Scientist: The target is the SOS operon TUM protein of Escherichia phage 186, possibly just one domain of it.

Target sequence: MDRELNEHVMIERVEMIARLTAEGTCQERDREIALNLIAEIARGNLMKNNNFSVVFSAPPVGETFAKEGKVKVNITLDKDQKIGQPVIDAFQCELTKRIQSVFPSTRVTVKKGSMTGVELMGFDKDSDREALDSILQEVWEDESWR

Starting antibody Fv: VH: QVQLQESGPGLVKPSETLSLTCTVSGFSVDGKALHWVRQAPGKGLEWLGVIYTPDFGFYNTPFTSRLTISVDTSKNQFSLKLSSVTAADTAVYYCARMGHSYFDHWGQGTLVTVSS VL: EIVLTQSPDFQSVTPKEKVTITCRASQSVSKRLHWYQQKPDQSPKLLIKHASELASGIPSRFSGSGSGTDFTLTINSLEAEDAATYYCQQHYFGRTTFGQGTKLEIK

Predicted structure:
């Protein structure tokens, strides 16, 4: 049920973005954002609809890439897995410390949800995304916080 | 010397619960990435799940409703229970420890046959 | 889920020849791709970690390369004892996947 619903919602999102972009009088920036979103959704779908994906998202429309408070790392952990709230809090705390040592204004959120995933918002350089991926893996593999 | 050893019944009846224990020596199970992996006869390796602490673990999607992985730090053991087994659950079951994203130590494996 | 696809599924090889096995990931895993050897009736044995680092005690005829989505295990000058099944593996956020395996036989 939840997996089938999520797949249906994903297909509807791709259709809506493509239709509005093709039919509308979108600005060039809006078309670029729409194509990037479609590409990210399609890439996740080609991974055979498993319960995990990594998504890179553009910031919300109307926001700028400001130095302060606009970049986010959102981590969702599968609510159907064996994950206690104290573990989530400890992981968020440790991850926040390590990410902010490199990207000081980054807001880090870890929560339970329907599918495990990582969302990096406002990180447009490949080198920054690689650095964040490395930090995420190092924290995950480090036993000291748990 | 790091060692992992699986133990438990080699024969389980259909619809019952498969139960295995991994006894470890040479390290404490506390906070370690402790996995169960199985291999049906003539087939490839299939990851079942991992436990890090009593409240922190992940199960492979097909098994989330039937699988329980537990850790007992006082006995330096971790365990697997797989409910409602069928012949498709016949396999060699391995316990393994993960280092930096790779398995650095494996148990010897134990064959569990599901048969009437 | 990150799917790992190995090629070939099976290969029969003459001793002393070079063997190449590939593993393709459905999304980038950076260098977090590892290789195992499994002989009949034995547990898997780590060969290569982090795409290219030789594990302790593994002969230098084994090597690995790649990053991102495309990875290669190479055996230079194959020996009879190398007849086995080979698996690639990755791990990301608590989830582990294996390739389907590549069986090598000696002619």

Where is the site?

Colleague: It spans the target's loop around Gln81 to Gly84, the helix carrying Asp133 to Glu141, and the tail ending at Arg146. Every structure and every verdict on binding here is computed, not measured. Numbering runs sequentially along each chain, without an antibody scheme.

Scientist: What does heavy-chain D55V+Y59Q do?

Colleague: Asp55 and Tyr59 make backbone hydrogen bonds to target Gly84 and Gln81, respectively. The predicted effect is strongly negative against the starting design. The mutant cannot be placed reliably, so contacts offer no explanation.

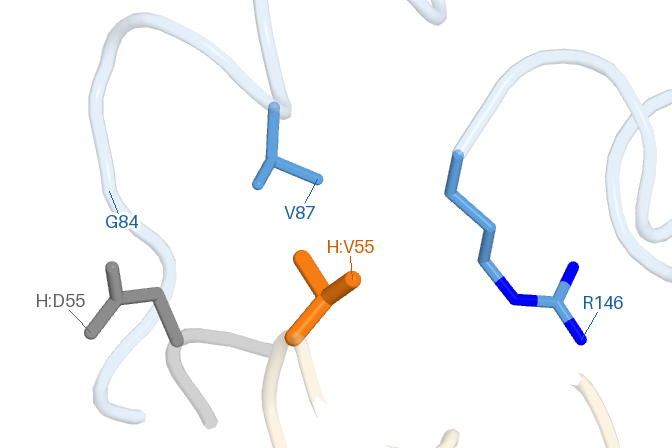
Heavy-chain D55V beside target Gly84, Val87 and Arg146, with the old side chain gray, the new one orange and the target blue. Only one of the repeated predictions is pictured each time, with dashes for its possible hydrogen bonds; a bond that most other predictions lack is treated as absent in the text.

Scientist: And heavy-chain I51D+G57F?

Colleague: Ile51 rests against target Lys82, and Gly57 pairs with that lysine's backbone. The predicted effect is again strongly negative. Phe57 keeps the pairing, but Asp51 has no lasting contact, and other hydrogen bonds to Lys82 disappear, suggesting a distorted binder loop.

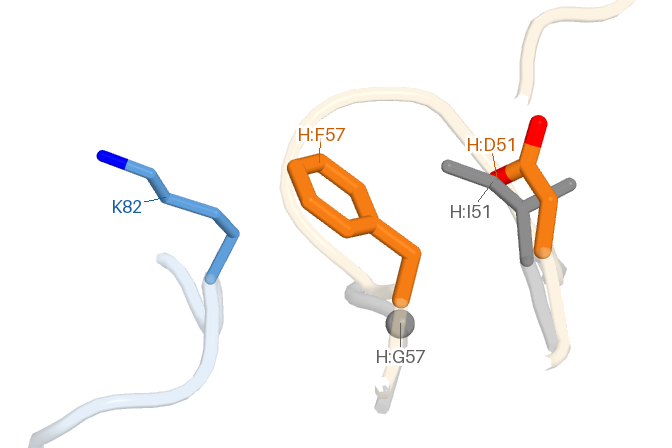
Heavy-chain I51D+G57F beside target Lys82.

Scientist: What about heavy-chain Y52Q+F56V?

Colleague: Both rings lie against target Trp140 and Arg146, and Phe56 also meets target Val87 and Trp145. Replacing them has a large negative predicted effect. No dependable pose emerges, though losing so much aromatic surface is a plausible cause.

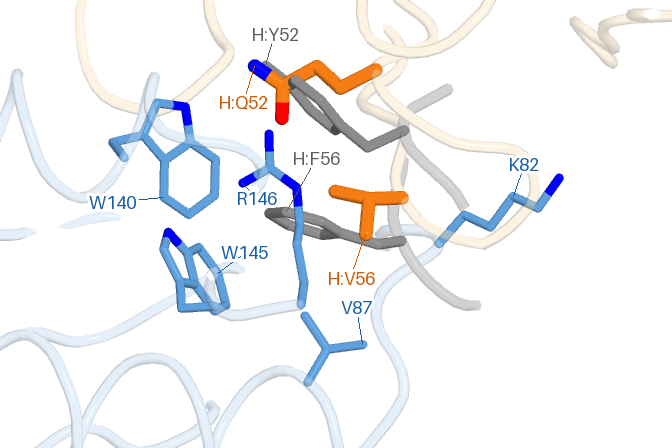
Heavy-chain Y52Q+F56V with target Val87, Trp140, Trp145 and Arg146.

Scientist: How does heavy-chain Y52K+S101N fare?

Colleague: Tyr52 hydrogen-bonds to target Trp140 besides packing there, while Ser101 grazes target Glu141. The prediction is negative. Asn101 gains hydrogen bonds to target Gln137 and Glu141, but Lys52 sits near target Arg146, where repulsion may outweigh them.

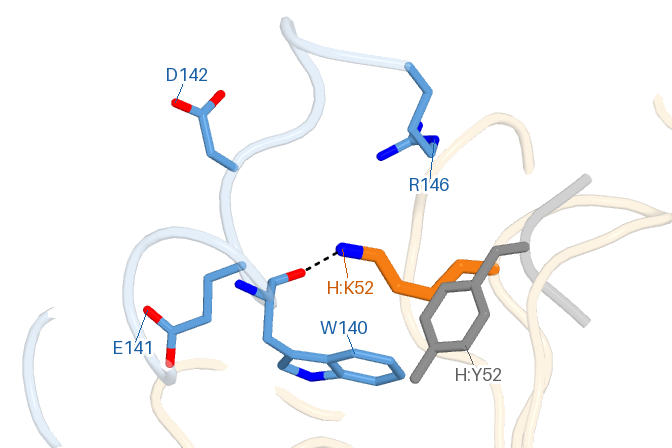
Heavy-chain Y52K with target Trp140, Glu141 and Arg146.

Scientist: And heavy-chain F56W + light-chain Y92S?

Colleague: Phe56 sits among target Val87, Trp140, Trp145 and Arg146, and Tyr92 leans on target Gln137. The predicted effect is positive, making this the current lead. Trp56 additionally reaches target Leu77, Ile83 and Phe91 and hydrogen-bonds to the backbones of Lys82 and Trp140, while Ser92 hardly meets Gln137. The larger ring probably fills a hydrophobic pocket better, though neither substitution is tested alone.

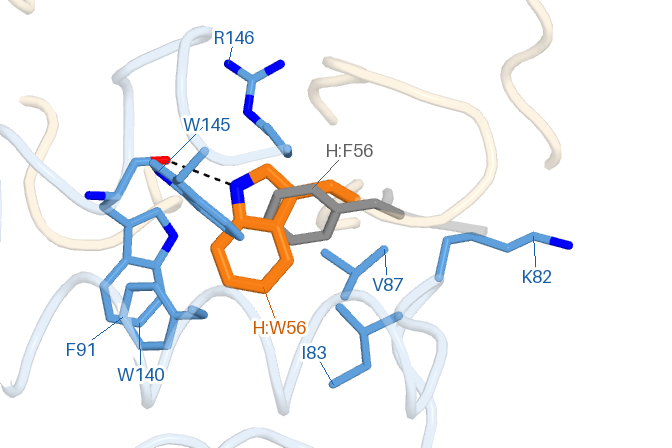
Heavy-chain F56W among target Ile83, Val87, Phe91, Trp140 and Trp145.

Scientist: On that lead, what does heavy-chain K32L + light-chain R32S do?

Colleague: Lys32 forms a salt bridge with target Glu143, and Arg32 with target Asp133. The predicted effect is strongly negative. Both bridges vanish, so the binder probably complements this acidic stretch less well.

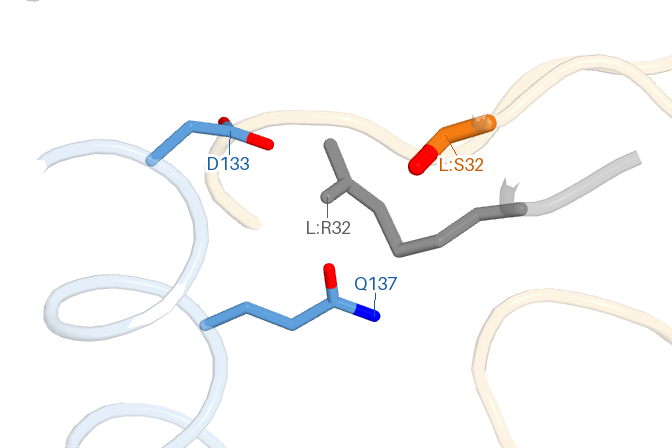
Light-chain R32S beside target Asp133 and Gln137.

Scientist: What about heavy-chain G57I+F58V?

Colleague: Gly57 pairs with target Lys82, and Phe58 covers target Gln81, Ile83 and Trp140. This comes out negative in the prediction. Ile57 preserves the pairing, but Val58 reaches only Gln81, so valine may be too short to span the patch.

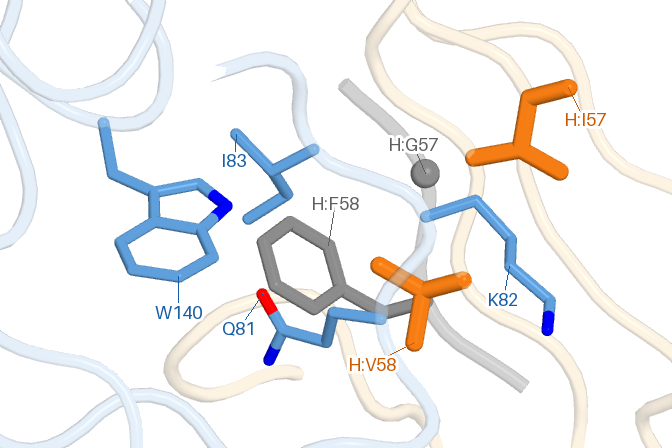
Heavy-chain G57I+F58V with target Gln81, Lys82, Ile83 and Trp140.

Scientist: And light-chain S30N+H91K?

Colleague: Ser30 brushes target Asp133, and His91 hydrogen-bonds to target Gln137 and Glu141. The predicted effect is negative. Asn30 bonds to Asp133 and Lys91 forms a salt bridge with Glu141, but backbone bonds to Gln137 are lost, which may cost more.

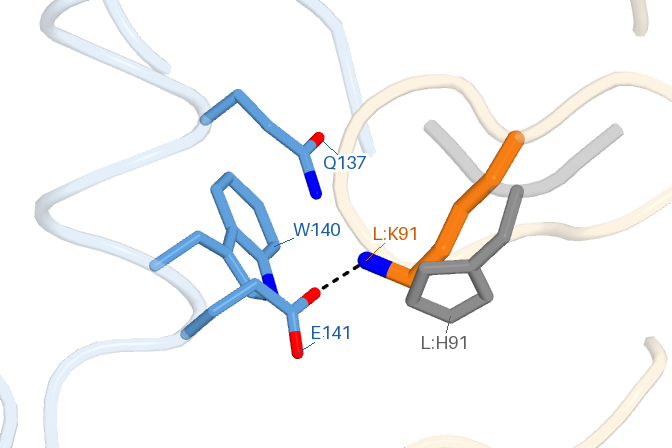
Light-chain H91K with target Gln137, Trp140 and Glu141.

Scientist: What happens with heavy-chain W56Q+F58T?

Colleague: Trp56 fills the pocket, and both it and Phe58 touch target Ile83 and Trp140. A large negative effect is predicted. The mutant has no trustworthy pose; presumably smaller polar side chains cannot replace those rings.

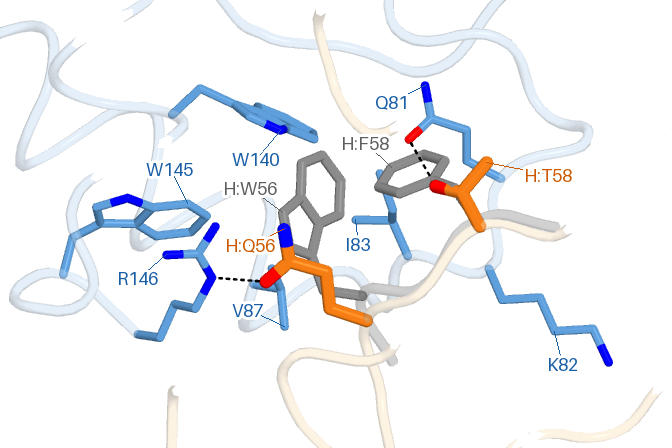
Heavy-chain W56Q+F58T near target Ile83, Val87 and Trp140, with the old binder laid onto the new pose.

Scientist: And heavy-chain G31K+D55E?

Colleague: Gly31's backbone bonds to target Arg146, while Asp55 pairs with target Gly84 and touches Val87 nearby. Here the predicted effect is negative. Lys31 finds no steady partner, Glu55 keeps Gly84 but loses Val87, and the salt bridge to target Glu143 breaks. Either substitution could be responsible.

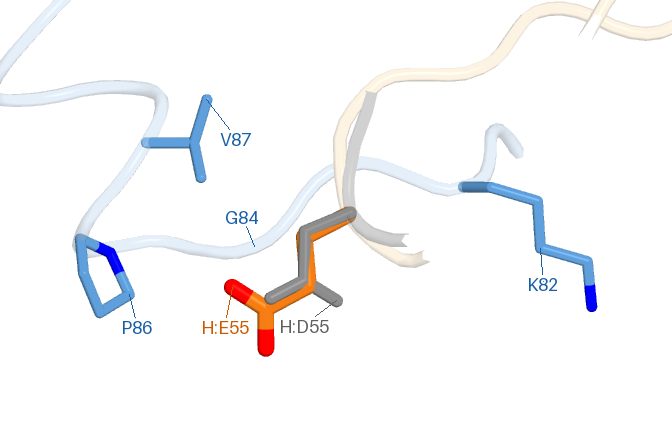
Heavy-chain D55E with target Gly84, Pro86 and Val87.

Scientist: How about heavy-chain G31E + light-chain S92K?

Colleague: Gly31 has that bond to target Arg146, and Ser92 skims target Gln137. The pair has a negative predicted effect. Glu31 makes no stable contact, and the bridge to target Glu143 goes. Lys92 bridges to target Asp133 while light-chain Arg32 lets go, so it seems merely to displace an existing partner.

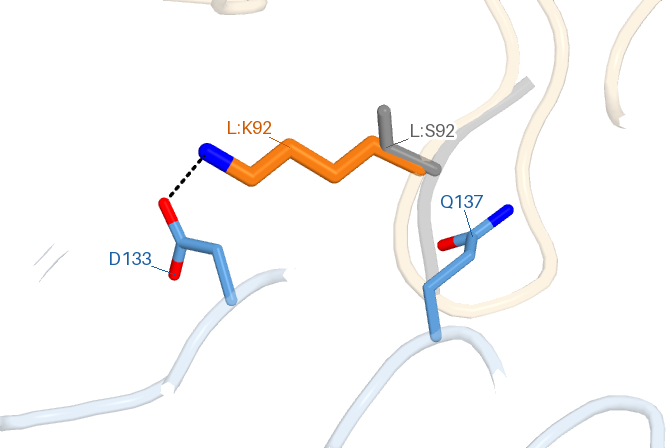
Light-chain S92K beside target Asp133 and Gln137.

Scientist: And light-chain S30K+S92D?

Colleague: These serines lightly touch target Asp133 and Gln137, respectively. The predicted effect is about neutral, so the current lead stays. Lys30 lies against Asp133 and Asp92 bonds to Gln137, perhaps offset by heavy-chain Trp56 losing its hydrogen bond to target Trp140.

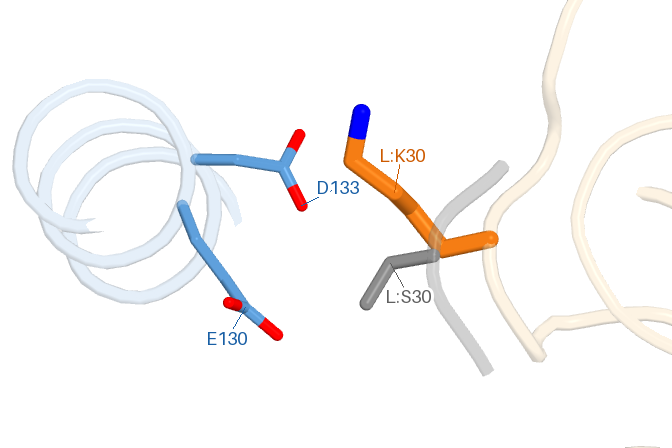
Light-chain S30K beside target Glu130 and Asp133.

Scientist: What does heavy-chain D55T + light-chain F93H do?

Colleague: Asp55 meets target Gly84 and Val87, and Phe93 nestles among target Val118, Leu136, Gln137 and Trp140. The prediction is strongly negative, with no reliable pose. Histidine may be too polar for that largely hydrophobic patch, but Thr55 could also contribute.

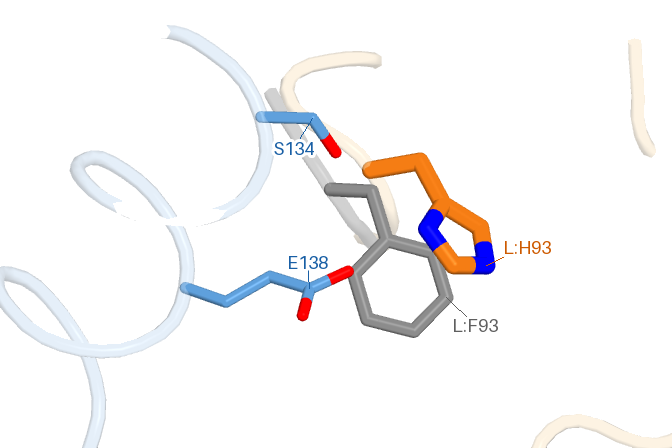
Light-chain F93H near target Ser134 and Glu138, with the old binder laid onto the new pose.

Scientist: And heavy-chain W56L+G57A?

Colleague: Trp56 occupies the pocket, and Gly57 pairs with target Lys82. The predicted effect is large and negative. Ala57 keeps the pairing and adds packing, whereas Leu56 retains only target Ile83 and Val87. Hydrophobicity without enough bulk seems insufficient there.

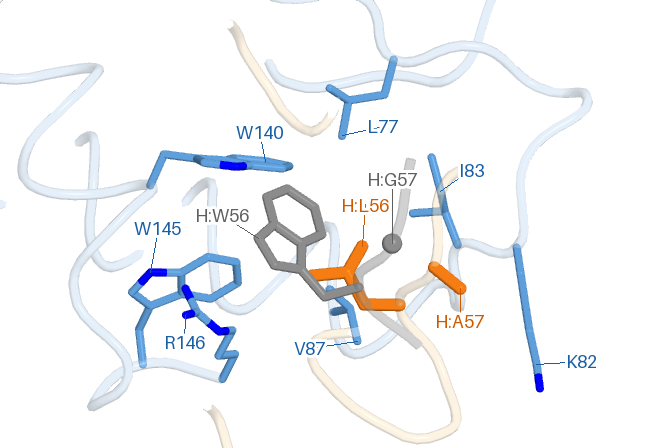
Heavy-chain W56L+G57A with target Lys82, Ile83, Val87 and Trp140.

Scientist: What about heavy-chain M98N + light-chain R95Y?

Colleague: In the current lead, Met98 has no persistent contact and Arg95 just grazes target Gln81. The predicted effect is positive, and both are carried forward. Asn98 hydrogen-bonds to target Glu141. Tyr95 lies against target Phe52 and Thr116 and bonds to Gln81 and Thr116. A ring with a hydroxyl plausibly suits that mixed surface, though the credit cannot be divided.

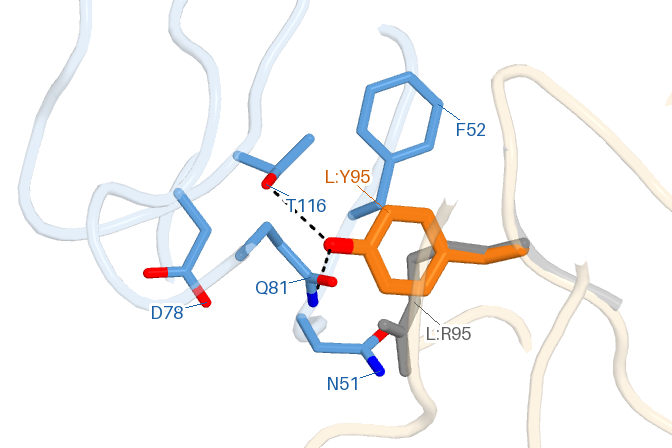
Light-chain R95Y with target Phe52, Asp78, Gln81 and Thr116, the old binder laid onto the new pose.

Scientist: From there, what does heavy-chain G31K+N98I do?

Colleague: Gly31 now only brushes target Glu143, and Asn98 bonds to target Glu141. A strongly negative effect is predicted. Lys31 adds nothing, Ile98 loses the bond, and heavy-chain Thr53 releases target Arg146. Losing a polar partner for Glu141 may matter, although earlier mutants that changed Gly31 also fare poorly.

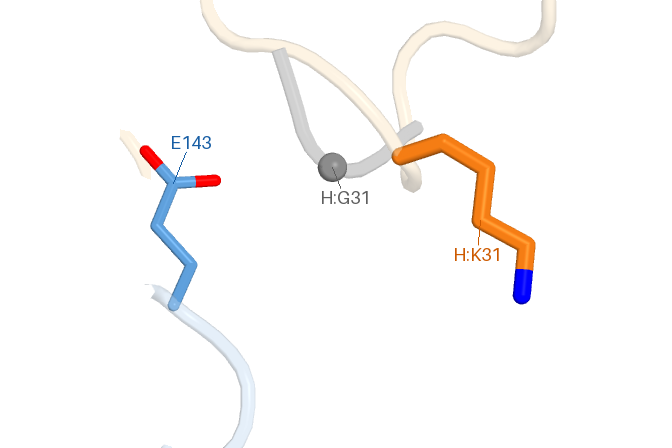
Heavy-chain G31K beside target Glu143.

Scientist: And heavy-chain G31K + light-chain Y95L?

Colleague: Gly31 skims target Glu143, while Tyr95 engages target Phe52, Gln81 and Thr116. The predicted effect is negative. Lys31 stays peripheral, and Leu95 keeps only Phe52. Leucine's side chain cannot hydrogen-bond, which probably contributes.

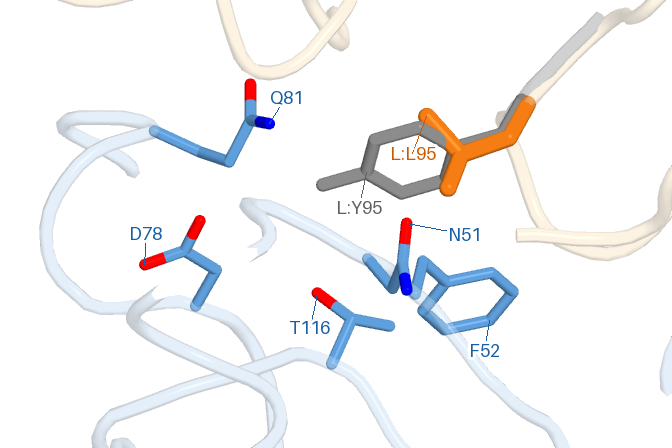
Light-chain Y95L with target Phe52, Gln81 and Thr116.

Scientist: How does heavy-chain G57A + light-chain A55V fare?

Colleague: Gly57 now sits loosely by target Gln81 and Ile83, and Ala55 has no regular target contact. The predicted effect is slightly positive, so this becomes the current lead. Ala57 touches target Lys82 and restores the backbone pairing, and heavy-chain Asp55 regains target Gly84. Alanine may steady the loop, although Val55, still without a contact, could act indirectly.

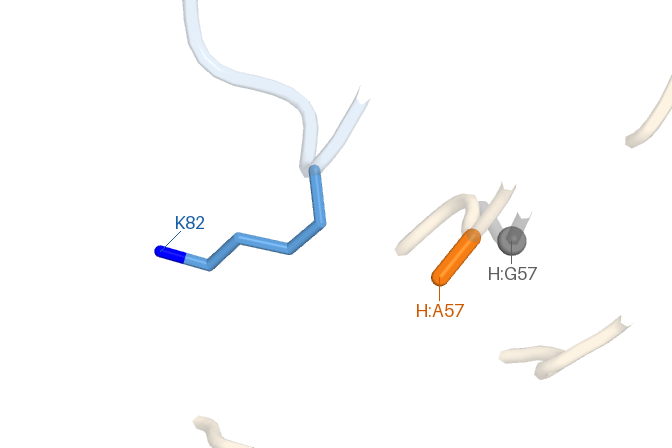
Heavy-chain G57A beside target Lys82.

Scientist: And light-chain S30N+F93I?

Colleague: Ser30 now bonds to target Glu130, and Phe93 contacts target Phe52, Val54, Val118, Leu136, Gln137 and Trp140. The prediction is essentially neutral, leaving the current lead in place. Asn30 switches to target Asp133, and Ile93 keeps Phe52, Leu136 and Trp140, which may be the packing that matters most.

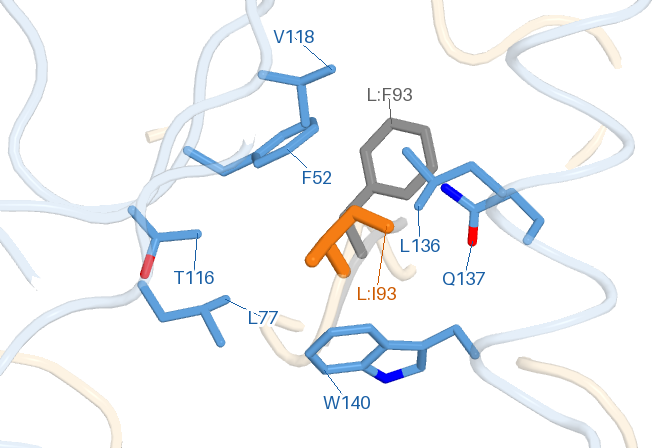
Light-chain F93I with target Phe52, Val118, Leu136 and Trp140.

Scientist: Which design is best overall?

Colleague: The one carrying heavy-chain F56W+G57A+M98N and light-chain A55V+Y92S+R95Y. Against the start, their combined predicted effect is strongly positive, and the interface is modelled with confidence.

Final sequences: VH: QVQLQESGPGLVKPSETLSLTCTVSGFSVDGKALHWVRQAPGKGLEWLGVIYTPDWAFYNTPFTSRLTISVDTSKNQFSLKLSSVTAADTAVYYCARNGHSYFDHWGQGTLVTVSS VL: EIVLTQSPDFQSVTPKEKVTITCRASQSVSKRLHWYQQKPDQSPKLLIKHASELVSGIPSRFSGSGSGTDFTLTINSLEAEDAATYYCQQHSFGYTTFGQGTKLEIK

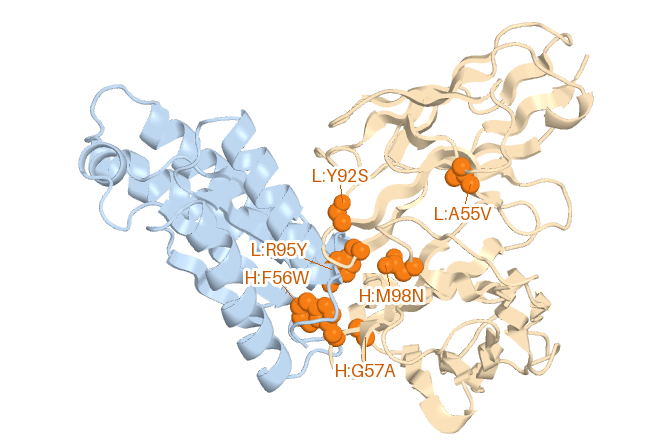
The final complex, with the target pale blue, the binder pale orange and side chains that differ from the start as orange spheres.

Scientist: So what does this target want from a binder?

Colleague: The predictions favor hydrophobic packing around target Trp140: tryptophan at heavy-chain 56, phenylalanine at heavy-chain 58, and a nonpolar side chain, phenylalanine or isoleucine, at light-chain 93. They also favor backbone pairing with the target's Gln81 to Gly84 loop through heavy-chain Asp55, a small residue at 57, and Tyr59.

Around that core, the preferred designs keep heavy-chain Tyr52, set light-chain Tyr95 against target Phe52 and Thr116, and meet the acidic helix with light-chain Arg32 and heavy-chain Asn98.

Because substitutions come in pairs, these individual preferences are inferences. The predictions argue against shrinking the heavy-chain rings, putting lysine near target Arg146, placing a charge at heavy-chain 31, and adding polar contacts at the expense of existing ones.